Designing an antibody Fv against a Chloroflexota stress responsive protein

Target, the stress responsive protein from Chloroflexota: MIQHIVLFRLNESVDDLLVSDLMANFEALPAAIPEIEHLEVARDIVGRPVSCHFGLVSRFADREALQRYQAHPVHVAAFERTKAHLDHMLVLDYELEA

Starting Fv and first template, each chain numbered sequentially: VH: EVQLQESGAELMKPGASVKISCKATGYFLANMFLEWIKQRPGHSLEWIGEIILQMGQIYYNEKVKGKVTFTADASSNTAYMQLSSLTSEDSAVYYCARLRSRSNYWGQGTTLTVSS VL: DIELTQSPATLSVTPGDSVSLSCRASQSVSKILHWYQQKSHESPRLLIKYGKKLESGIPSRFSGSGSGTDFTLSINSVETEDFGVYFCQQNYKSPYTFGGGTKLDIK

Folding the sequences together gives this model.
């Protein structure tokens, strides 16, 4: 089981409504992408200078499933919309024991 | 302090292949979304595609699929674009760039001339 | 693909004139439209981001407005250093595209 965590720090082009729209695009992915074992989309609530704006916590059966997810057209479209407003992105992938 | 340094001008014959380099200094290439852009003389800019090393992802403009190949070498902090089966329509200036609004950087451009 | 149509193609002005350059998108790009200046034999330079935000180090005589499909770059009191070609660019939807450019010439 692979845990896939992504943190998005957005640029000055965003407001709260736009952040909600970007999050909703990711929240829709489990219905379209069977490789997703789990997906949580969360907004930062503290708002420090070092904080991201929102993030993804997700799980995949193995590395091949993660790769198929990342290449899936629905994921590519959702990521593309966030990418237009992206300042910085951090990614953490690790194995879960289950 | 961040710089994108491209390889020098190229004069090529039709049918050949060429590899253009883009070396990043002052920033890790592995931490950027790098774009490749074409500009023919007297024409506008055309997006060729991007490489996102953080995710191991490459996106090509469909119009250039099969013409170009992106690679990167993390040890030398250098990205590459290879163009194959050159024609006179490939004669252009090629830029590598980071198009993010907060950190917008452009290489100086590589002039490619394809002539018989 | 999202087509960006710039007008006019060429604009001849005297230093001190004020000008407006148009960029029209074939479909909405929201605010994800940027303006670049390119001088002869140089790389493009970012001027305006997200339709209206002035890039750091760019003179305040440059301004942008619009959203959706219709965008305008304005230069108040053109200076001799402003002559060159101006491009709009969208990265709202792949493939990313540039407008055809507006050449700003000395009259």
């Amino acid at each position: 089981m692979i845990q896939h965590i992504v943190l998005f720090r957005l640029n000055e082009s965003v407001d709260d409504l736009l952040v909600s729209d970007l999050m909703a695009n990711f929240e829709a992915l489990p219905a379209a992408i069977p490789e997703i074992e789990h997906l949580e989309v969360a907004r930062d609530i503290v708002g420090r200078p070092v904080s991201c704006h929102f993030g993804l916590v997700s799980r995949f059966a193995d590395r091949e499933a993660l790769q198929r997810y990342q290449a899936h057209p629905v994921h590519v479209a959702a990521f593309e919309r966030t990418k237009a407003h992206l300042d910085h992105m951090l990614v953490l992938d690790y194995e879960l024991e289950a | 302090e961040v710089q994108l340094q491209e390889s020098g001008a190229e004069l090529m014959k039709p049918g050949a292949s060429v590899k253009i380099s883009c070396k990043a200094t002052g920033y890790f290439l592995a931490n950027m979304f790098l774009e490749w852009i074409k500009q023919r003389p007297g024409h506008s800019l055309e997006w060729i595609g991007e490489i996102i090393l953080q995710m191991g992802q490459i996106y090509y403009n469909e119009k250039v699929k099969g013409k170009v190949t992106f690679t990167a070498d993390a040890s030398s902090n250098t990205a590459y674009m290879q163009l194959s089966s050159l024609t006179s329509e490939d004669s252009a200036v090629y830029y590598c760039a980071r198009l993010r609004s907060r950190s917008n950087y452009w290489g100086q451009g590589t002039t490619l001339t394809v002539s018989s | 693909d999202i087509e960006l149509t710039q007008s006019p193609a060429t604009l001849s002005v005297t230093p001190g004139d004020s000008v407006s350059l148009s960029c029209r998108a074939s479909q909405s790009v929201s605010k994800i439209l940027h303006w670049y200046q390119q001088k002869s034999h140089e790389s493009p330079r970012l001027l305006i981001k997200y339709g209206k935000k002035l890039e750091s180090g760019i003179p305040s005589r440059f301004s942008g407005s619009g959203s959706g499909t219709d965008f305008t770059l304005s230069i108040n009191s053109v200076e001799t250093e402003d002559f060159g070609v101006y491009f709009c660019q969208q990265n709202y939807k792949s493939p990313y595209t540039f407008g055809g450019g507006t050449k700003l010439d000395i009259k």

All structures and binding effects described here are computed predictions, not measurements.

Variant 1 is heavy E50F + light Y96G. Heavy E50, in CDR-H2, forms a salt bridge with target K83, which light Y96 in CDR-L3 only grazes. The pair is predicted to impair binding greatly. No reliable pose emerges. Removing the lysine's charge partner is a likely cause, although losing the tyrosine ring may also matter.

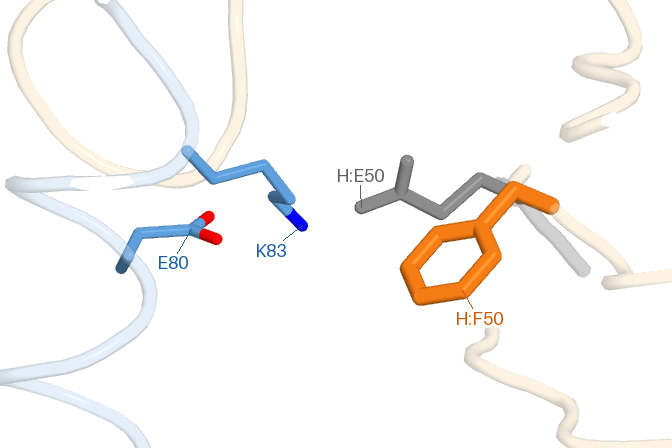
Heavy E50F laid onto the template's pose near target E80 and K83, with the old side chain gray, the new one orange and target residues blue. The close-ups each come from a single predicted structure, whose polar contacts are dashed; the text follows the consensus of the predictions, so the two can differ.

Variant 2 is heavy S101G + light I32V. Heavy S101 in CDR-H3 brushes target N11, and light I32 in CDR-L1 rests against target H85. These swaps are predicted to improve binding and enter the template. Heavy G101 makes a backbone-to-backbone hydrogen bond with target L86, while light V32 meets target A84. Other binder residues gain hydrogen bonds to target Q70, D87 and S13. Glycine may let the loop settle closer, but neither swap is tested alone.

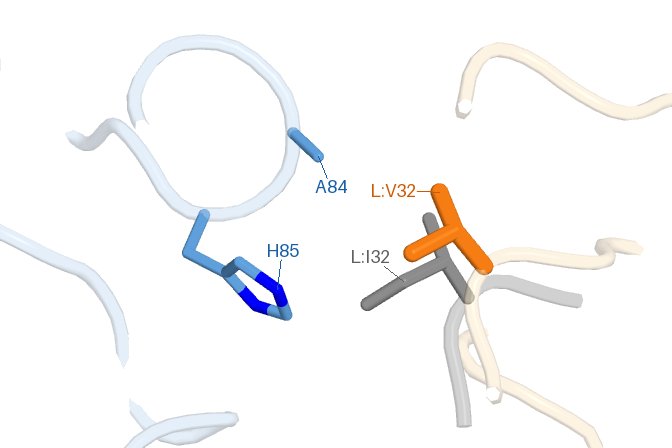
Light I32V beside target A84 and H85.

Variant 3 combines heavy R102F + light Y92L. Heavy R102 in CDR-H3 holds target D87 by a salt bridge and a backbone hydrogen bond; light Y92 in CDR-L3 lies against target R81. The combination is predicted to impair binding, so the template stands. Phenylalanine touches target D87 without either bond, leucine leaves target R81, and heavy G101 loses its backbone pairing. Either site could explain the decline.

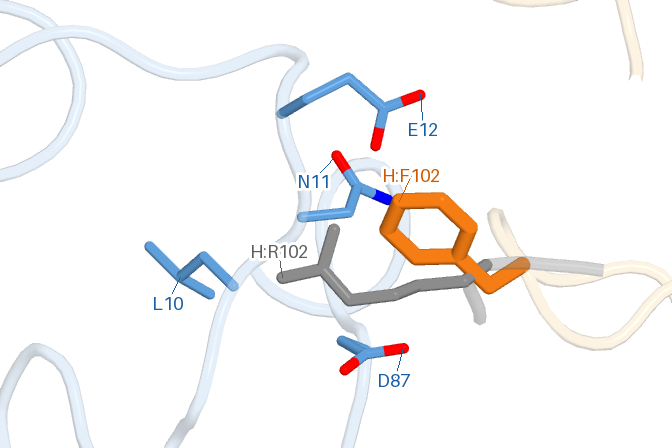
Heavy R102F with target N11, E12 and D87.

Variant 4 carries light Y96W alone. In the current template, this tyrosine hydrogen-bonds to target E80 and K83. The swap is predicted to impair binding severely and is dropped. The complex cannot be modelled with confidence. Tryptophan lacks the hydroxyl and is probably too bulky for this spot beside the target helix.

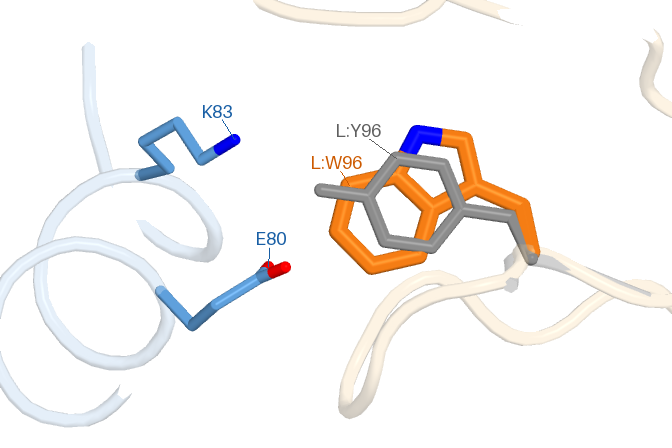
Light Y96W laid onto the template's pose near target E80 and K83.

Variant 5 is heavy Y59S + light K49R + light N91D + light Y92F. Light K49, a framework residue, forms a salt bridge with target E12, and light Y92 contacts target R81. Heavy Y59 in CDR-H2 skims target F79 and K83, as light N91 in CDR-L3 does target A84. Predicted to impair binding, the set is left behind. The contacts with target E12 and R81 disappear, suggesting that even conservative swaps can spoil a fit.

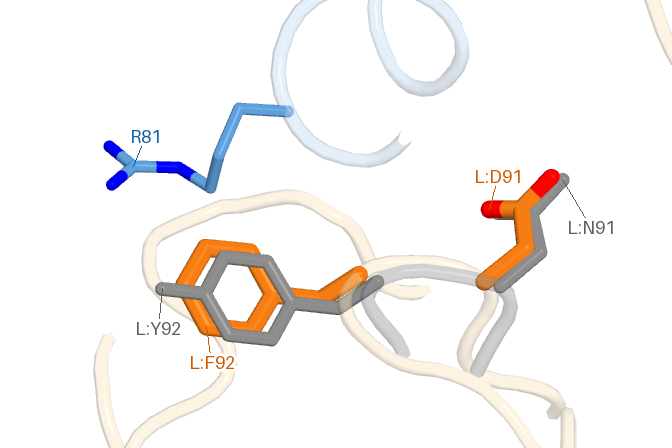
Light Y92F + light N91D with target R81.

Variant 6 changes CDR-H2 with heavy Q54M + heavy Q57M. The first glutamine touches target M89; the second hydrogen-bonds to target Q70. Predicted binding is about the same, and the template stays. Each methionine keeps the same neighbour, but the hydrogen bond goes and heavy M55 loses target F79. Gains and losses may cancel.

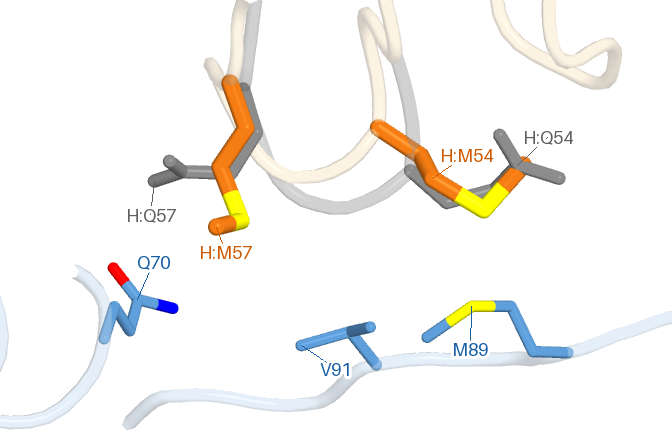
Heavy Q54M + heavy Q57M with target Q70, M89 and V91.

Variant 7 is heavy M55L, at a CDR-H2 position lying against target F79 and M89. This single swap is predicted to improve binding and joins the template. Leucine keeps both contacts and adds target V91, although heavy Q57 loses its hydrogen bond. A branched side chain probably better fills this hydrophobic patch between helix and strand.

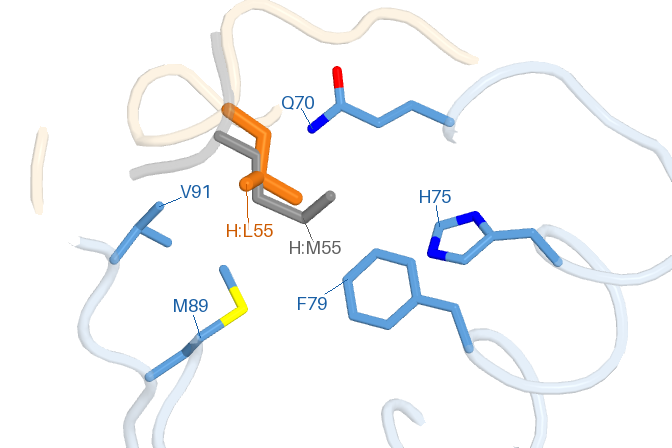
Heavy M55L among target F79, M89 and V91.

Variant 8 is heavy L55R + heavy Y59K. The leucine occupies that patch, while the tyrosine lightly touches target F79 and K83. Together the swaps are predicted to impair binding sharply, and neither is kept. There is no dependable pose to inspect. Burying arginine among hydrophobic groups is likely costly, and the new lysine may repel target K83.

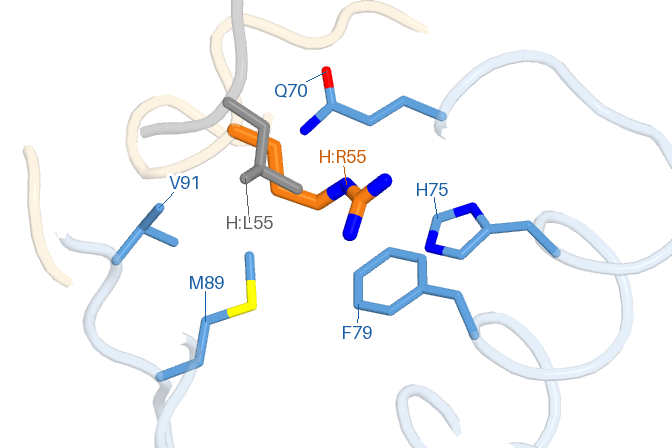
Heavy L55R with target F79, M89 and V91.

Variant 9 pairs heavy R102T + light K53T. The arginine bridges to target D87, and the lysine, in CDR-L2, leans on target E12. Binding is predicted to stay roughly level, leaving the template unchanged. Light T53 gains a hydrogen bond to target E12, but heavy T102 scarcely reaches target D87, and heavy G101, light K31 and light K49 lose polar contacts. The contacts do not readily explain why so little changes.

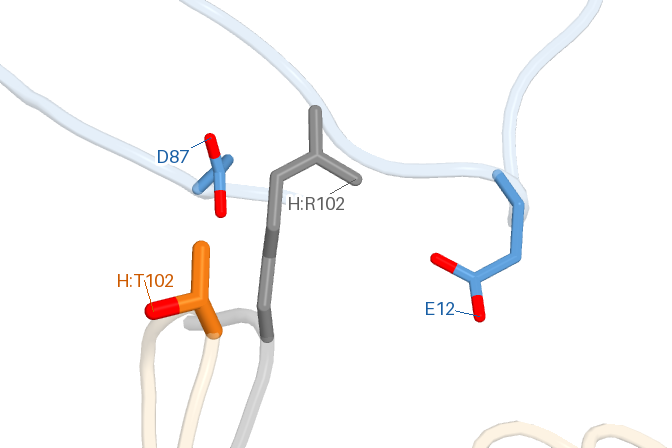
Heavy R102T with target E12 and D87.

Variant 10 is heavy F33I + heavy Q57M. Heavy F33 in CDR-H1 spans target F79, K83, L86 and M89; heavy Q57 now only grazes target Q70. The variant is predicted to improve binding and becomes the template. Methionine settles against target Q70, while isoleucine retains only target K83. Since heavy Q57M appeared in a neutral pair earlier, the smaller heavy I33 may contribute, perhaps by relieving crowding, but the backgrounds differ.

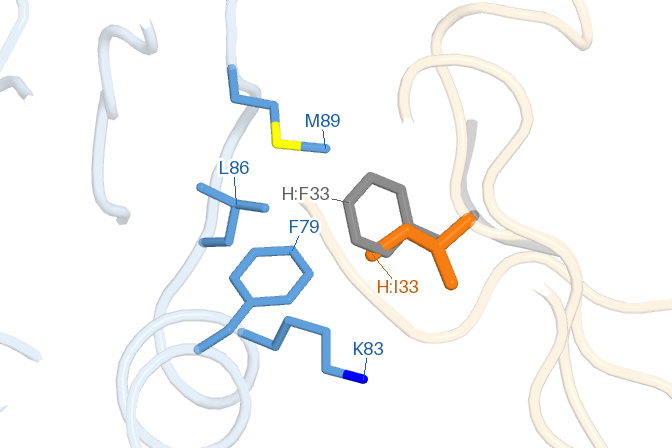
Heavy F33I with target F79, K83, L86 and M89.

Variant 11 is heavy G101D + light K31R + light Y50F + light Y92R. Heavy G101 bonds to the backbone of target L86, and light K31 in CDR-L1 to that of target S13. Light Y50 in CDR-L2 hydrogen-bonds to target N11 and A84, while light Y92 contacts target R81. The set is predicted to impair binding greatly and is discarded. All those hydrogen bonds vanish, and light R92 puts a positive charge beside target R81. Several penalties probably add up.

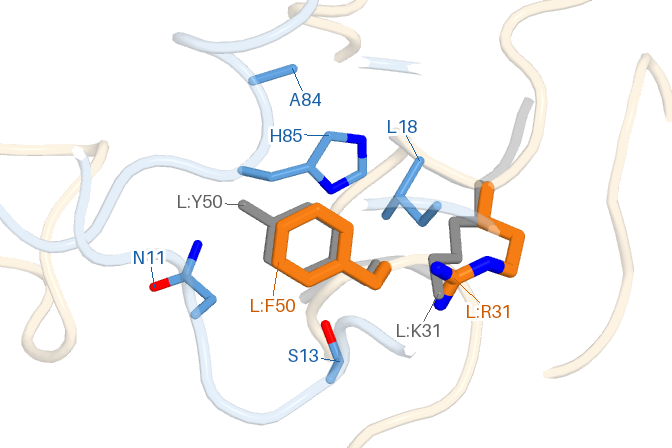
Light Y50F + light K31R near target N11, S13, A84 and H85.

Variant 12 is light Y50W + light S94L. Besides its hydrogen bonds, the tyrosine lies across target N11, S13 and H85; the serine, in CDR-L3, hydrogen-bonds to target E80. The swaps are predicted to impair binding heavily, so the template holds. Tryptophan keeps the bond to target A84 but not to N11, and leucine touches target E80 without bonding. Leaving these polar groups unpartnered is a plausible cost.

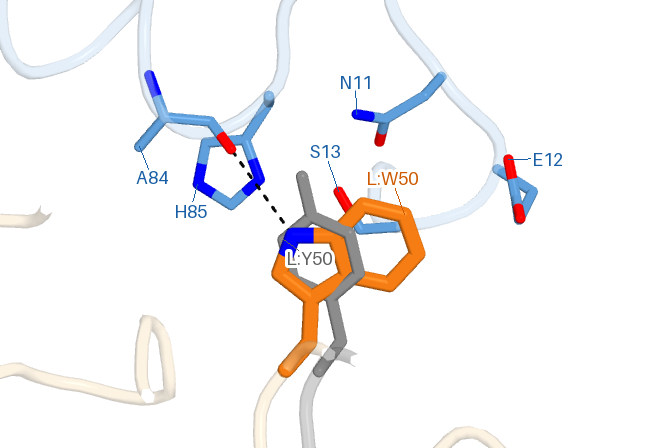
Light Y50W with target N11, E12, S13, A84 and H85.

Variant 13, heavy E50Y + light S94K, replaces the salt-bridge partner of target K83 and a hydrogen-bond partner of target E80. It is predicted to impair binding severely and is not carried forward. No trustworthy pose results. Both variants lacking heavy E50 behave this way, which suggests that its charge matters, though each includes another swap.

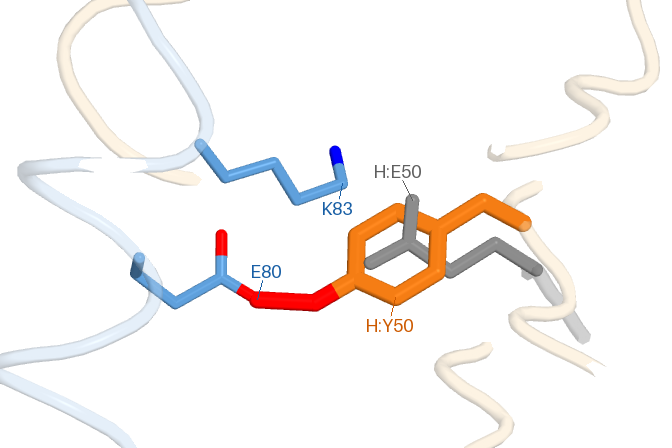
Heavy E50Y laid onto the template's pose near target E80 and K83.

Variant 14 is heavy A30S, at a CDR-H1 position with no consistent target contact. Predicted binding is essentially unchanged, and the template keeps alanine. Serine also fails to engage the target, which probably explains the indifference.

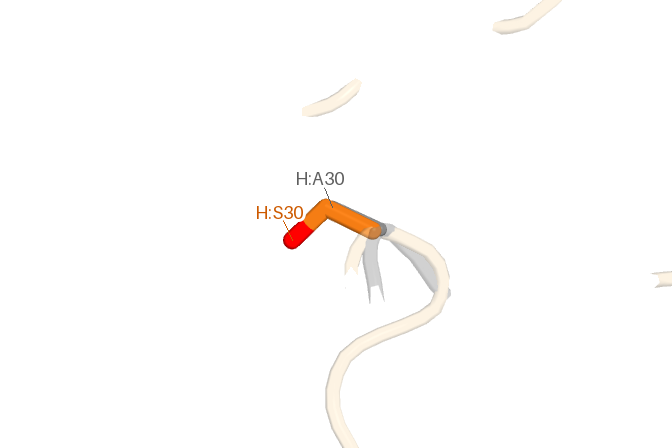
A close-up of heavy A30S.

Variant 15 is heavy N31L + heavy L53Q + heavy G56D + heavy R102T. The first three positions, in CDR-H1 and CDR-H2, make no lasting target contact, whereas the arginine bridges to target D87. This set is predicted to improve binding and is adopted. Threonine keeps the backbone hydrogen bond to target D87 and replaces the salt bridge with a side-chain hydrogen bond. The other new residues still do not engage the target. They might shape the loops, but the contacts leave the gain unexplained.

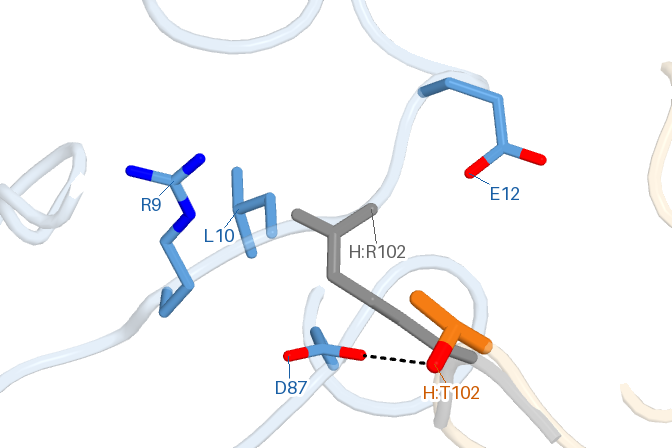
Heavy R102T with target R9, L10, E12 and D87.

Variant 15 is the best design overall and is predicted to bind far better than the start. It carries heavy N31L + F33I + L53Q + M55L + G56D + Q57M + S101G + R102T, together with light I32V.

Final sequence: VH: EVQLQESGAELMKPGASVKISCKATGYFLALMILEWIKQRPGHSLEWIGEIIQQLDMIYYNEKVKGKVTFTADASSNTAYMQLSSLTSEDSAVYYCARLRGTSNYWGQGTTLTVSS VL: DIELTQSPATLSVTPGDSVSLSCRASQSVSKVLHWYQQKSHESPRLLIKYGKKLESGIPSRFSGSGSGTDFTLSINSVETEDFGVYFCQQNYKSPYTFGGGTKLDIK

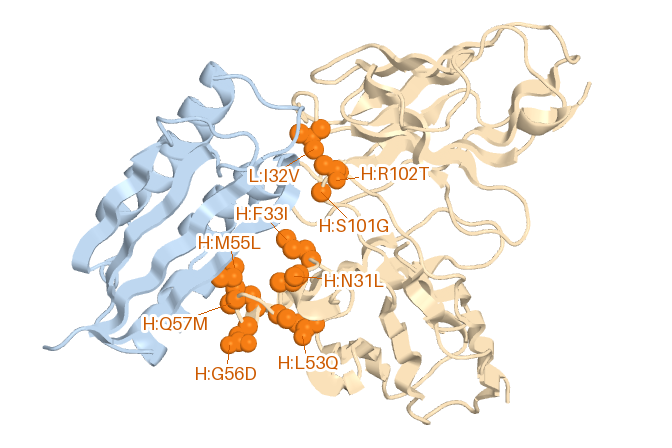
The whole final complex, with the target pale blue, the binder pale orange and side chains that differ from the start as orange spheres.

Against this target, the predictions favor one hydrophobic anchor supported by well-placed polar contacts. The anchor is leucine at heavy 55, covering target F79, M89 and V91, with heavy I52 alongside. At the target's E80 and K83, they favor acidic heavy E50 and the hydrogen-bonding light S94 and Y96, with aliphatic heavy I33 against the lysine. Along target L86 and D87, they favor glycine at heavy 101 and a hydrogen-bond donor, threonine or arginine, at heavy 102.

Elsewhere, the favored designs keep light Y50 at target N11 and A84, light K31 and K49 at target S13 and E12 respectively, compact light V32 at target A84, and light Y92 at target R81. Although most of the evidence comes from combined swaps, the predictions argue against putting charge in the hydrophobic patch, removing heavy E50, adding positive residues near target R81 or K83, and replacing the light chain's contact tyrosines, even with other aromatics.